The target was the DNA-binding transcriptional regulator YdaS (Cro superfamily) from Martelella.

Target sequence: MKARLSSKDMLAESRKICLQTGMEYFCTLAKQTAGGPVALAKAIGNVSPQAVSQWKRVPAGRVLQVERIVSISRHDLRPDIYGHHSSELEAE

Starting nanobody, numbered sequentially along its chain: DVQLVESGGGVVQPGGSLRLSCVASGYTSSIYIIGWYRQAPGKEREKVAHISSRGLINYADSAKGRFTISRDESKNTVYLQMNSLRPEDTAAYYCRADTIRGLRAYWGQGTLVTVSS

Co-folded model of the target and the binder:
């Protein structure tokens, strides 16, 4: 007999996927806004275009630099590190 | 499904000023970044300035101190105030929007700025 995943397990997995998809979208947007992975790598410095192309999320150590380069908020790039924008919270 | 229409280009003398407007329509809520690029004849298109939906602003070095980008969200309009214009600012100026839905960039038709010496 195969064990069934609980509906609670399926919901938790779906929430995890949504968070990863959000960070991946903004990582991709950062590359696009910069003019592609080569252009973004050049603007950052000391990182290869191949490494940037492989990013699924902006690395923690690069978030502030990427924010400055492409004007995508740290709170959108890595909400897992910096939290969500204050305007998305009930209070500041 | 975003449309961008630029206006405000023209001919000015060196030291003059112009204000460019870019009116966005369609699925404007998907726009995360909107701004201005320019292309002089025989040159590559280059960023001038952009502003994000979170209010973050970036200027090219050539624009700093002379150009100001601003946004009126109620009118879906982005402005570029260009002061102290120089002949090297002569170019076609394009509005560009980057969206989060579909991760697509959109361009306007361009507006010509000529700074005659």
């Amino acid at each position: 007999m195969k064990a069934r995943l609980s509906s609670k397990d399926m919901l938790a997995e779906s929430r995890k996927i949504c968070l990863q998809t959000g960070m991946e979208y903004f990582c991709t947007l950062a590359k696009q806004t910069a003019g592609g992975p080569v252009a973004l790598a050049k603007a950052i410095g000391n990182v290869s275009p191949q490494a940037v192309s492989q990013w699924k999320r902006v690395p923690a150590g690069r978030v502030l630099q990427v924010e400055r380069i492409v004007s995508i908020s740290r709170h959108d790039l890595r909400p897992d590190i910096y939290g969500h924008h204050s305007s998305e919270l009930e209070a500041e | 499904d975003v449309q961008l229409v630029e206006s405000g280009g023209g001919v000015v003398q060196p030291g003059g000023s112009l204000r460019l407007s870019c009116v966005a329509s369609g699925y404007t809520s998907s726009i995360y970044i909107i701004g201005w690029y320019r292309q002089a004849p025989g040159k590559e298109r280059e960023k001038v300035a952009h502003i994000s939906s979170r209010g973050l602003i970036n200027y090219a070095d050539s624009a700093k101190g002379r150009f100001t980008i601003s946004r009126d969200e109620s009118k879906n309009t982005v402005y570029l105030q260009m002061n102290s214009l120089r002949p090297e600012d002569t170019a076609a100026y394009y509005c560009r929007a980057d969206t989060i839905r579909g991760l697509r960039a959109y361009w306007g038709q361009g507006t010509l700025v000529t700074v005659s010496s």

All structures and outcomes described here were predicted by computer, and none was measured in an experiment.

Trial 1 changed S to T at position 52, in the nanobody's CDR2. The serine lay against target S71 and hydrogen-bonded to its backbone. Predicted affinity fell, and the starting design remained the incumbent. The variant could not be placed reliably on the target, perhaps because threonine's extra methyl group crowded a close approach to the backbone.

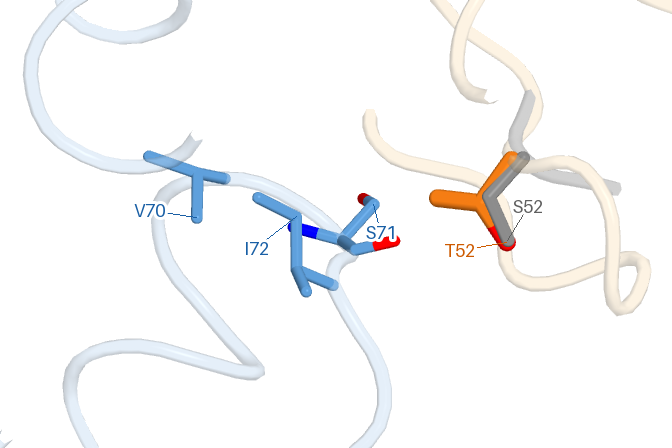
S to T at position 52, overlaid on the earlier pose, with the old side chain gray, the new one orange and target V70, S71 and I72 blue. Each close-up shows one of several predicted models, with close polar atoms joined by dashes; only those that persist from model to model count as bonds in the text.

Trial 2 combined S to R at position 52 with R to K at position 54. Binder S52 contacted target S71, while R54 rested on target S73 and H85 and formed salt bridges with D76 and E88. The pair ranked lower than the incumbent. No dependable pose emerged. Arginine may have been too large for position 52, or lysine a poor substitute at 54, but the effects could not be separated.

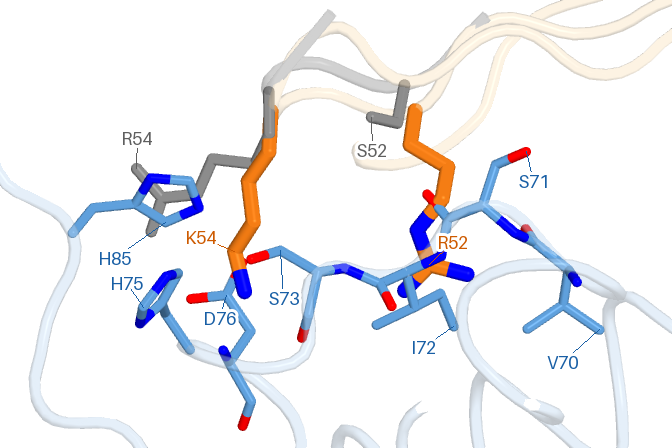
S to R at position 52 and R to K at position 54, overlaid near target S71, S73, D76 and H85.

Trial 3 changed D to T at position 98, in CDR3, where the aspartate hydrogen-bonded to target Q32. The modelled interaction got weaker. Its geometry was uncertain, though neutral, branched threonine may have been less able to accept that hydrogen bond.

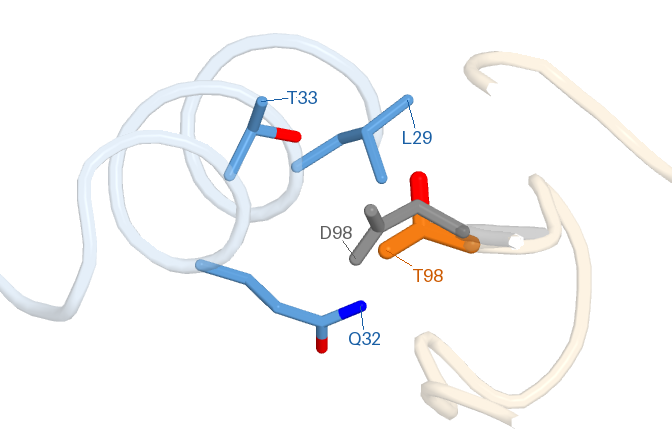
D to T at position 98, overlaid near target L29, Q32 and T33.

Trial 4 changed R to T at position 54, replacing the arginine that paired with target D76 and E88. This was a poorer predicted binder, so the starting design stayed. The variant had no clear pose. A short, uncharged side chain cannot form those salt bridges, which may have mattered in the starting arrangement.

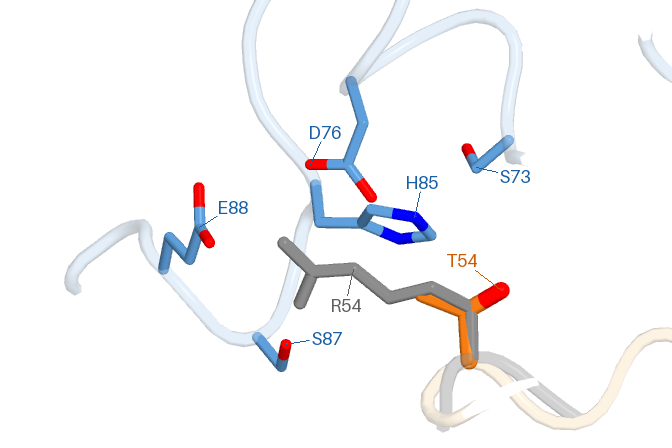
R to T at position 54, overlaid near target S73, D76, H85 and E88.

Trial 5 changed Y to H at position 32, in CDR1. The tyrosine lay against target F26, L29, I72 and D76, with hydrogen bonds to D76 and the backbone of S73. Predicted affinity rose sharply, and this variant became the incumbent.

The nanobody shifted, leaving H32 hydrogen-bonded to target D76 and E88 and nestled against D76 and H85. Binder I33 traded target T33 for F26, and the backbone of binder I57 gained a hydrogen bond to target S71. Binder H50 lost its packing against target V70 and bonded to the backbone of S71 instead of its side chain. Histidine suits acidic neighbours, but the benefit may have come largely from the new seating allowed by removing the larger tyrosine.

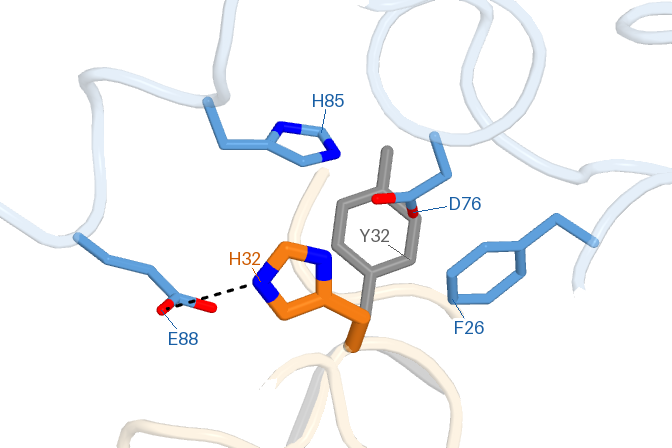
Y to H at position 32, with the old binder overlaid on the new pose near target F26, D76, H85 and E88.

Trial 6 changed H to A at position 32, removing the ring that bonded to target D76 and E88. Predicted affinity was about unchanged, and the incumbent kept H32. Alanine touched only target F26, which suggested that histidine's hydrogen bonds were dispensable.

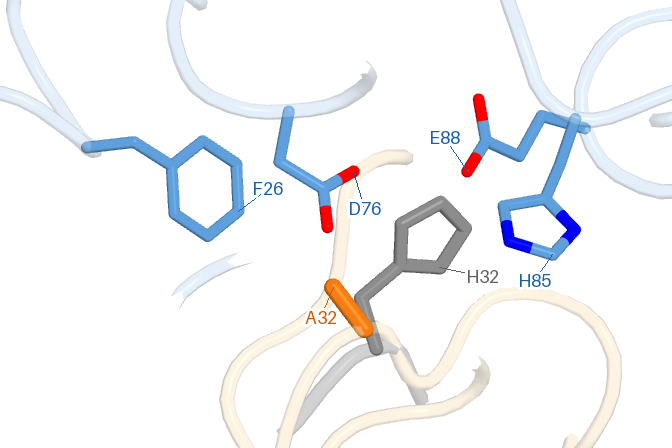
H to A at position 32, beside target F26, D76, H85 and E88.

Trial 7 paired H to L at position 32 with S to V at position 52. The histidine contacted target D76, H85 and E88, while the serine now only grazed target S71. The variant ranked far lower. With no trustworthy pose, the cause was unclear: leucine may have suited its acidic neighbours poorly, or branched valine may have crowded position 52.

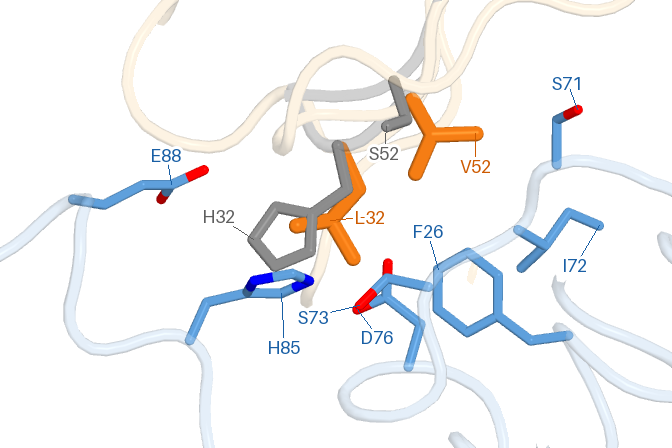
H to L at position 32 and S to V at position 52, overlaid near target F26, S71, D76 and E88.

Trial 8 changed H to N at position 32, again replacing the partner of target D76 and E88. The modelled interaction got much weaker. Yet asparagine bonded to both acids and touched target F26. Elsewhere, binder R54 gained a hydrogen bond to target H75, and binder L103 lost contact with target Y25. These contacts did not readily explain so large a drop.

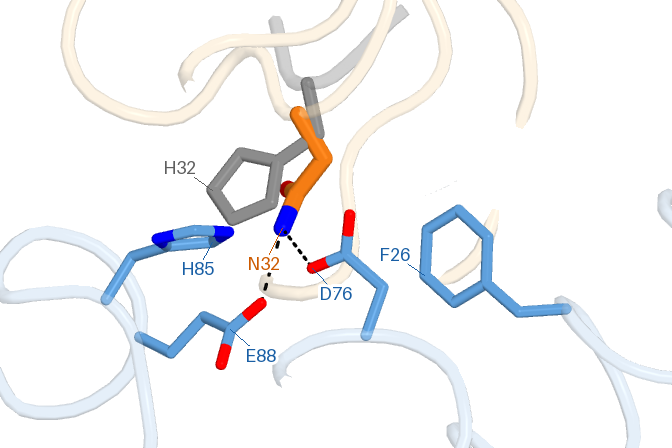
H to N at position 32, beside target F26, D76, H85 and E88.

Trial 9 changed S to G at position 29, a CDR1 residue without a consistent target contact. Predicted affinity fell steeply. Glycine made no lasting contact either, but binder D98 lost its packing against target L29. A more flexible CDR1 may have disturbed the interface indirectly.

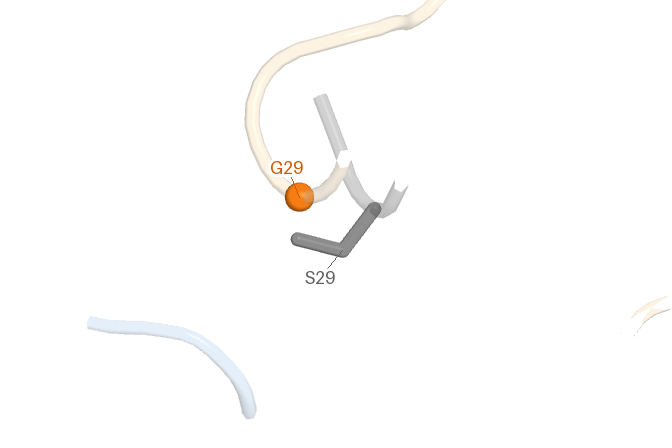
S to G at position 29, with no target residue near enough to draw.

Trial 10 changed D to R at position 98. In the incumbent, this aspartate hydrogen-bonded to target Y25 and sat against Y25 and L29. The result was a much poorer predicted binder. Its placement was unresolved, but a long, positive side chain was probably a bad replacement for a compact hydrogen-bond acceptor beside this helix.

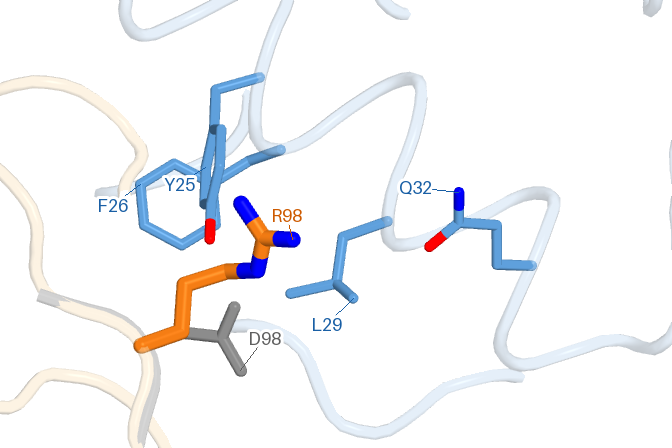
D to R at position 98, overlaid near target Y25, F26, L29 and Q32.

Trial 11 made two CDR2 mutations, H to D at position 50 and S to T at position 53. The histidine bonded to the backbone of target V70 and S71, while the serine just brushed target H85. The design ranked far below the incumbent and lacked a reliable pose. Aspartate cannot ordinarily donate a hydrogen bond to a backbone carbonyl, a plausible cause, although the threonine could also have contributed.

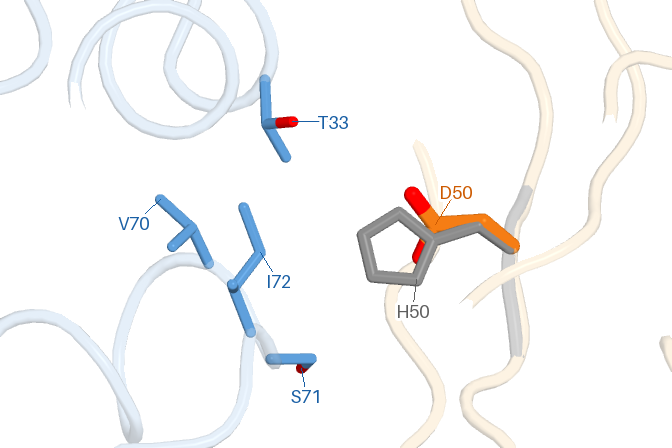
H to D at position 50, overlaid near target T33, V70, S71 and I72.

Trial 12 combined H to Y at position 32 with R to G at position 54. The histidine bonded to target D76 and E88, and the arginine now lay along target S73, H75 and H85. Predicted affinity fell a long way, and no pose was well defined. Restoring tyrosine probably undid the gain of trial 5, leaving glycine's share unknown.

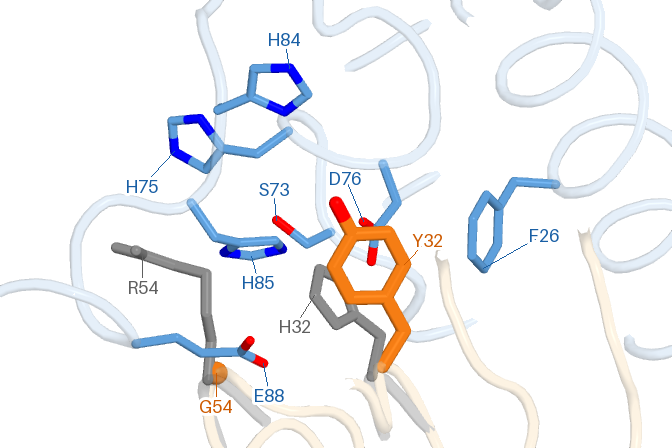
H to Y at position 32 and R to G at position 54, overlaid near target F26, S73, H75, D76 and H85.

Trial 13 changed L to I at position 56, where the CDR2 leucine rested against target E67, S71 and S73. The modelled interaction became far weaker, with no settled geometry. Since the two residues share their size and hydrophobic character, the likely problem was shape: isoleucine branches closer to the backbone.

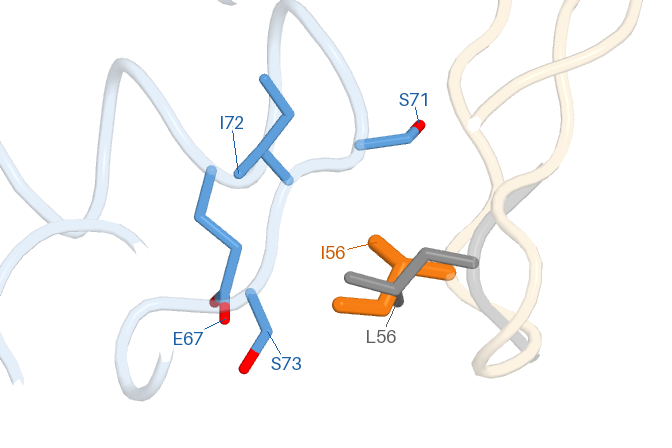
L to I at position 56, beside target E67, S71, I72 and S73.

Trial 14 changed D to N at position 98 and I to V at position 100. The aspartate bonded to target Y25, and the isoleucine touched target F26. Together the mutations gave a far poorer predicted binder whose contacts could not be assigned. Losing the charge, shortening the hydrophobic side chain, or both may have loosened CDR3 from the helix.

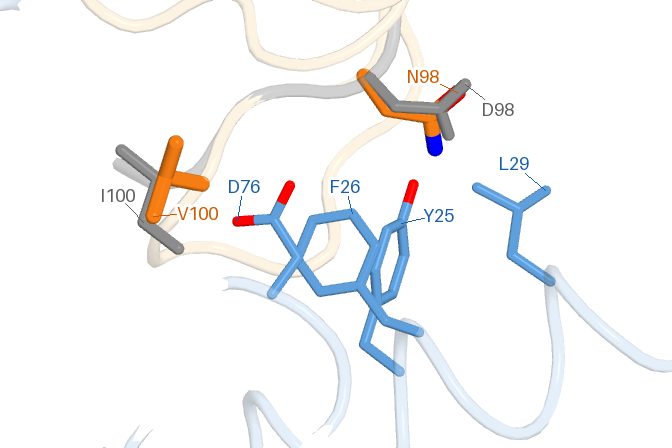
D to N at position 98 and I to V at position 100, overlaid near target Y25, F26 and L29.

Trial 15 joined R to K at position 54 with D to W at position 98. The arginine contacted target S73, H75 and H85, and the aspartate target Y25 and L29. This variant ranked much lower and could not be positioned with confidence. Trouble from bulky tryptophan would fit the other results at position 98, though it was not tested alone.

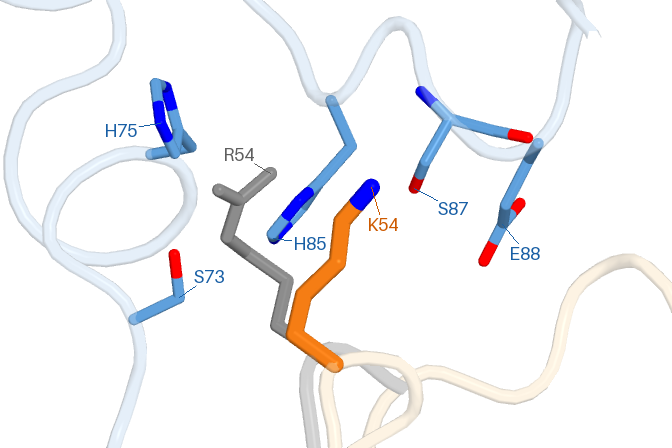
R to K at position 54, overlaid near target S73, H75, H85 and E88.

Trial 16 changed L to Q at position 56 and D to G at position 98. The leucine met target E67, S71 and S73, while the aspartate met target Y25 and L29. Predicted affinity fell heavily, and the H32 design remained the incumbent. No convincing pose was found. Polar glutamine may have packed less well, and glycine had no side chain to offer target Y25.

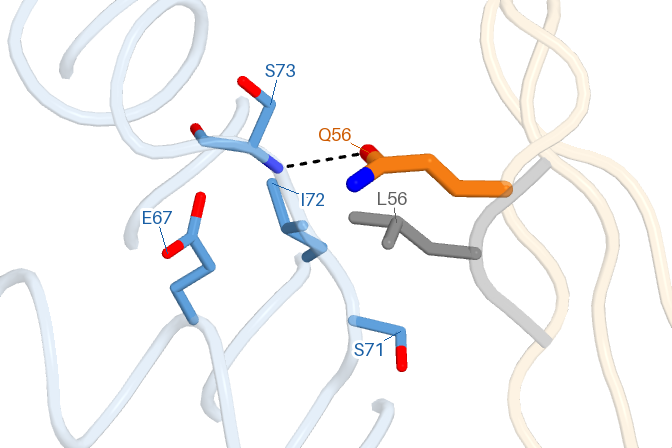
L to Q at position 56, beside target E67, S71, I72 and S73.

Trial 17 combined R to S at position 54 with L to P at position 103. The arginine lay along target S73, H75 and H85, and the CDR3 leucine against target T21, G22 and Y25. The modelled interaction got stronger, and both mutations entered the incumbent.

Serine only skimmed target S73 and H85, while proline kept all of leucine's partners. Binder K47, in the framework, gained a hydrogen bond to target T33. Proline may have stiffened CDR3 while still fitting the helix, and arginine may have become expendable once the shifted pose no longer used its salt bridges. Neither mutation could be credited alone.

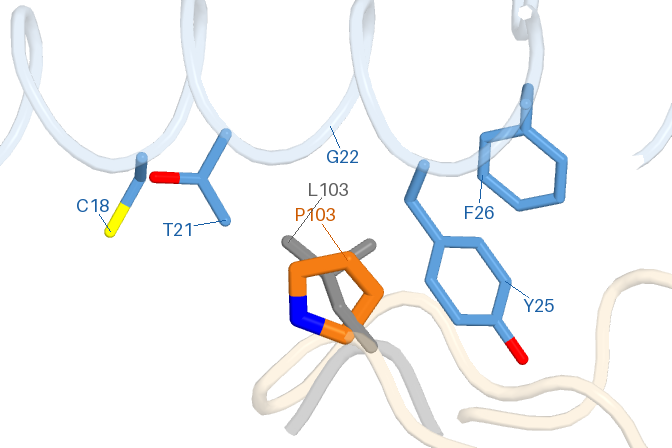
L to P at position 103, beside target T21, G22, Y25 and F26.

The trial 17 design was the best overall and ranked far higher than the start, with a confidently predicted interface. It carried Y to H at position 32, R to S at position 54 and L to P at position 103.

Final sequence: DVQLVESGGGVVQPGGSLRLSCVASGYTSSIHIIGWYRQAPGKEREKVAHISSSGLINYADSAKGRFTISRDESKNTVYLQMNSLRPEDTAAYYCRADTIRGPRAYWGQGTLVTVSS

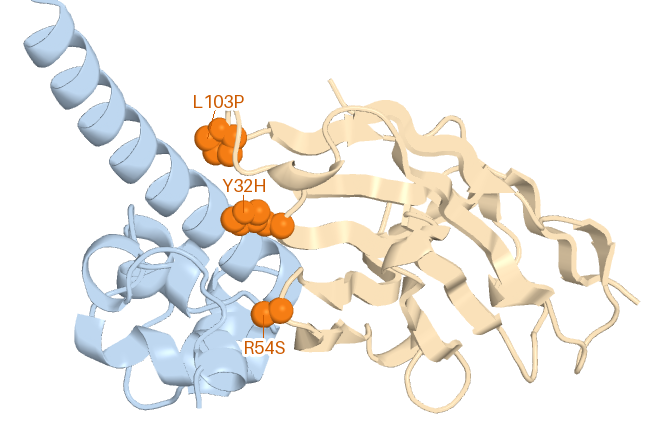
The whole final complex, with the target pale blue, the binder pale orange and the mutated side chains as orange spheres.

The predictions favored a binder that held both the target helix around Y25 and the stretch from E67 to D76. On the helix, that meant a short, acidic hydrogen-bond acceptor at binder position 98 and nonpolar packing at 103, where proline was favored together with serine at 54. Hydrophobic binder I33 bridged target F26 and I72. Along the second stretch, binder H50 and N58 bonded to the target backbone, the binder's I57 backbone met target S71, and position 56 preferred leucine's shape. Near target D76, binder position 32 did best with histidine or alanine.

The predictions argued against tyrosine or asparagine at binder position 32, glycine at 29, anything tried that was larger than serine at 52, and the tested replacements of L56 and D98. Even a swap as mild as leucine to isoleucine carried a large cost in predicted affinity.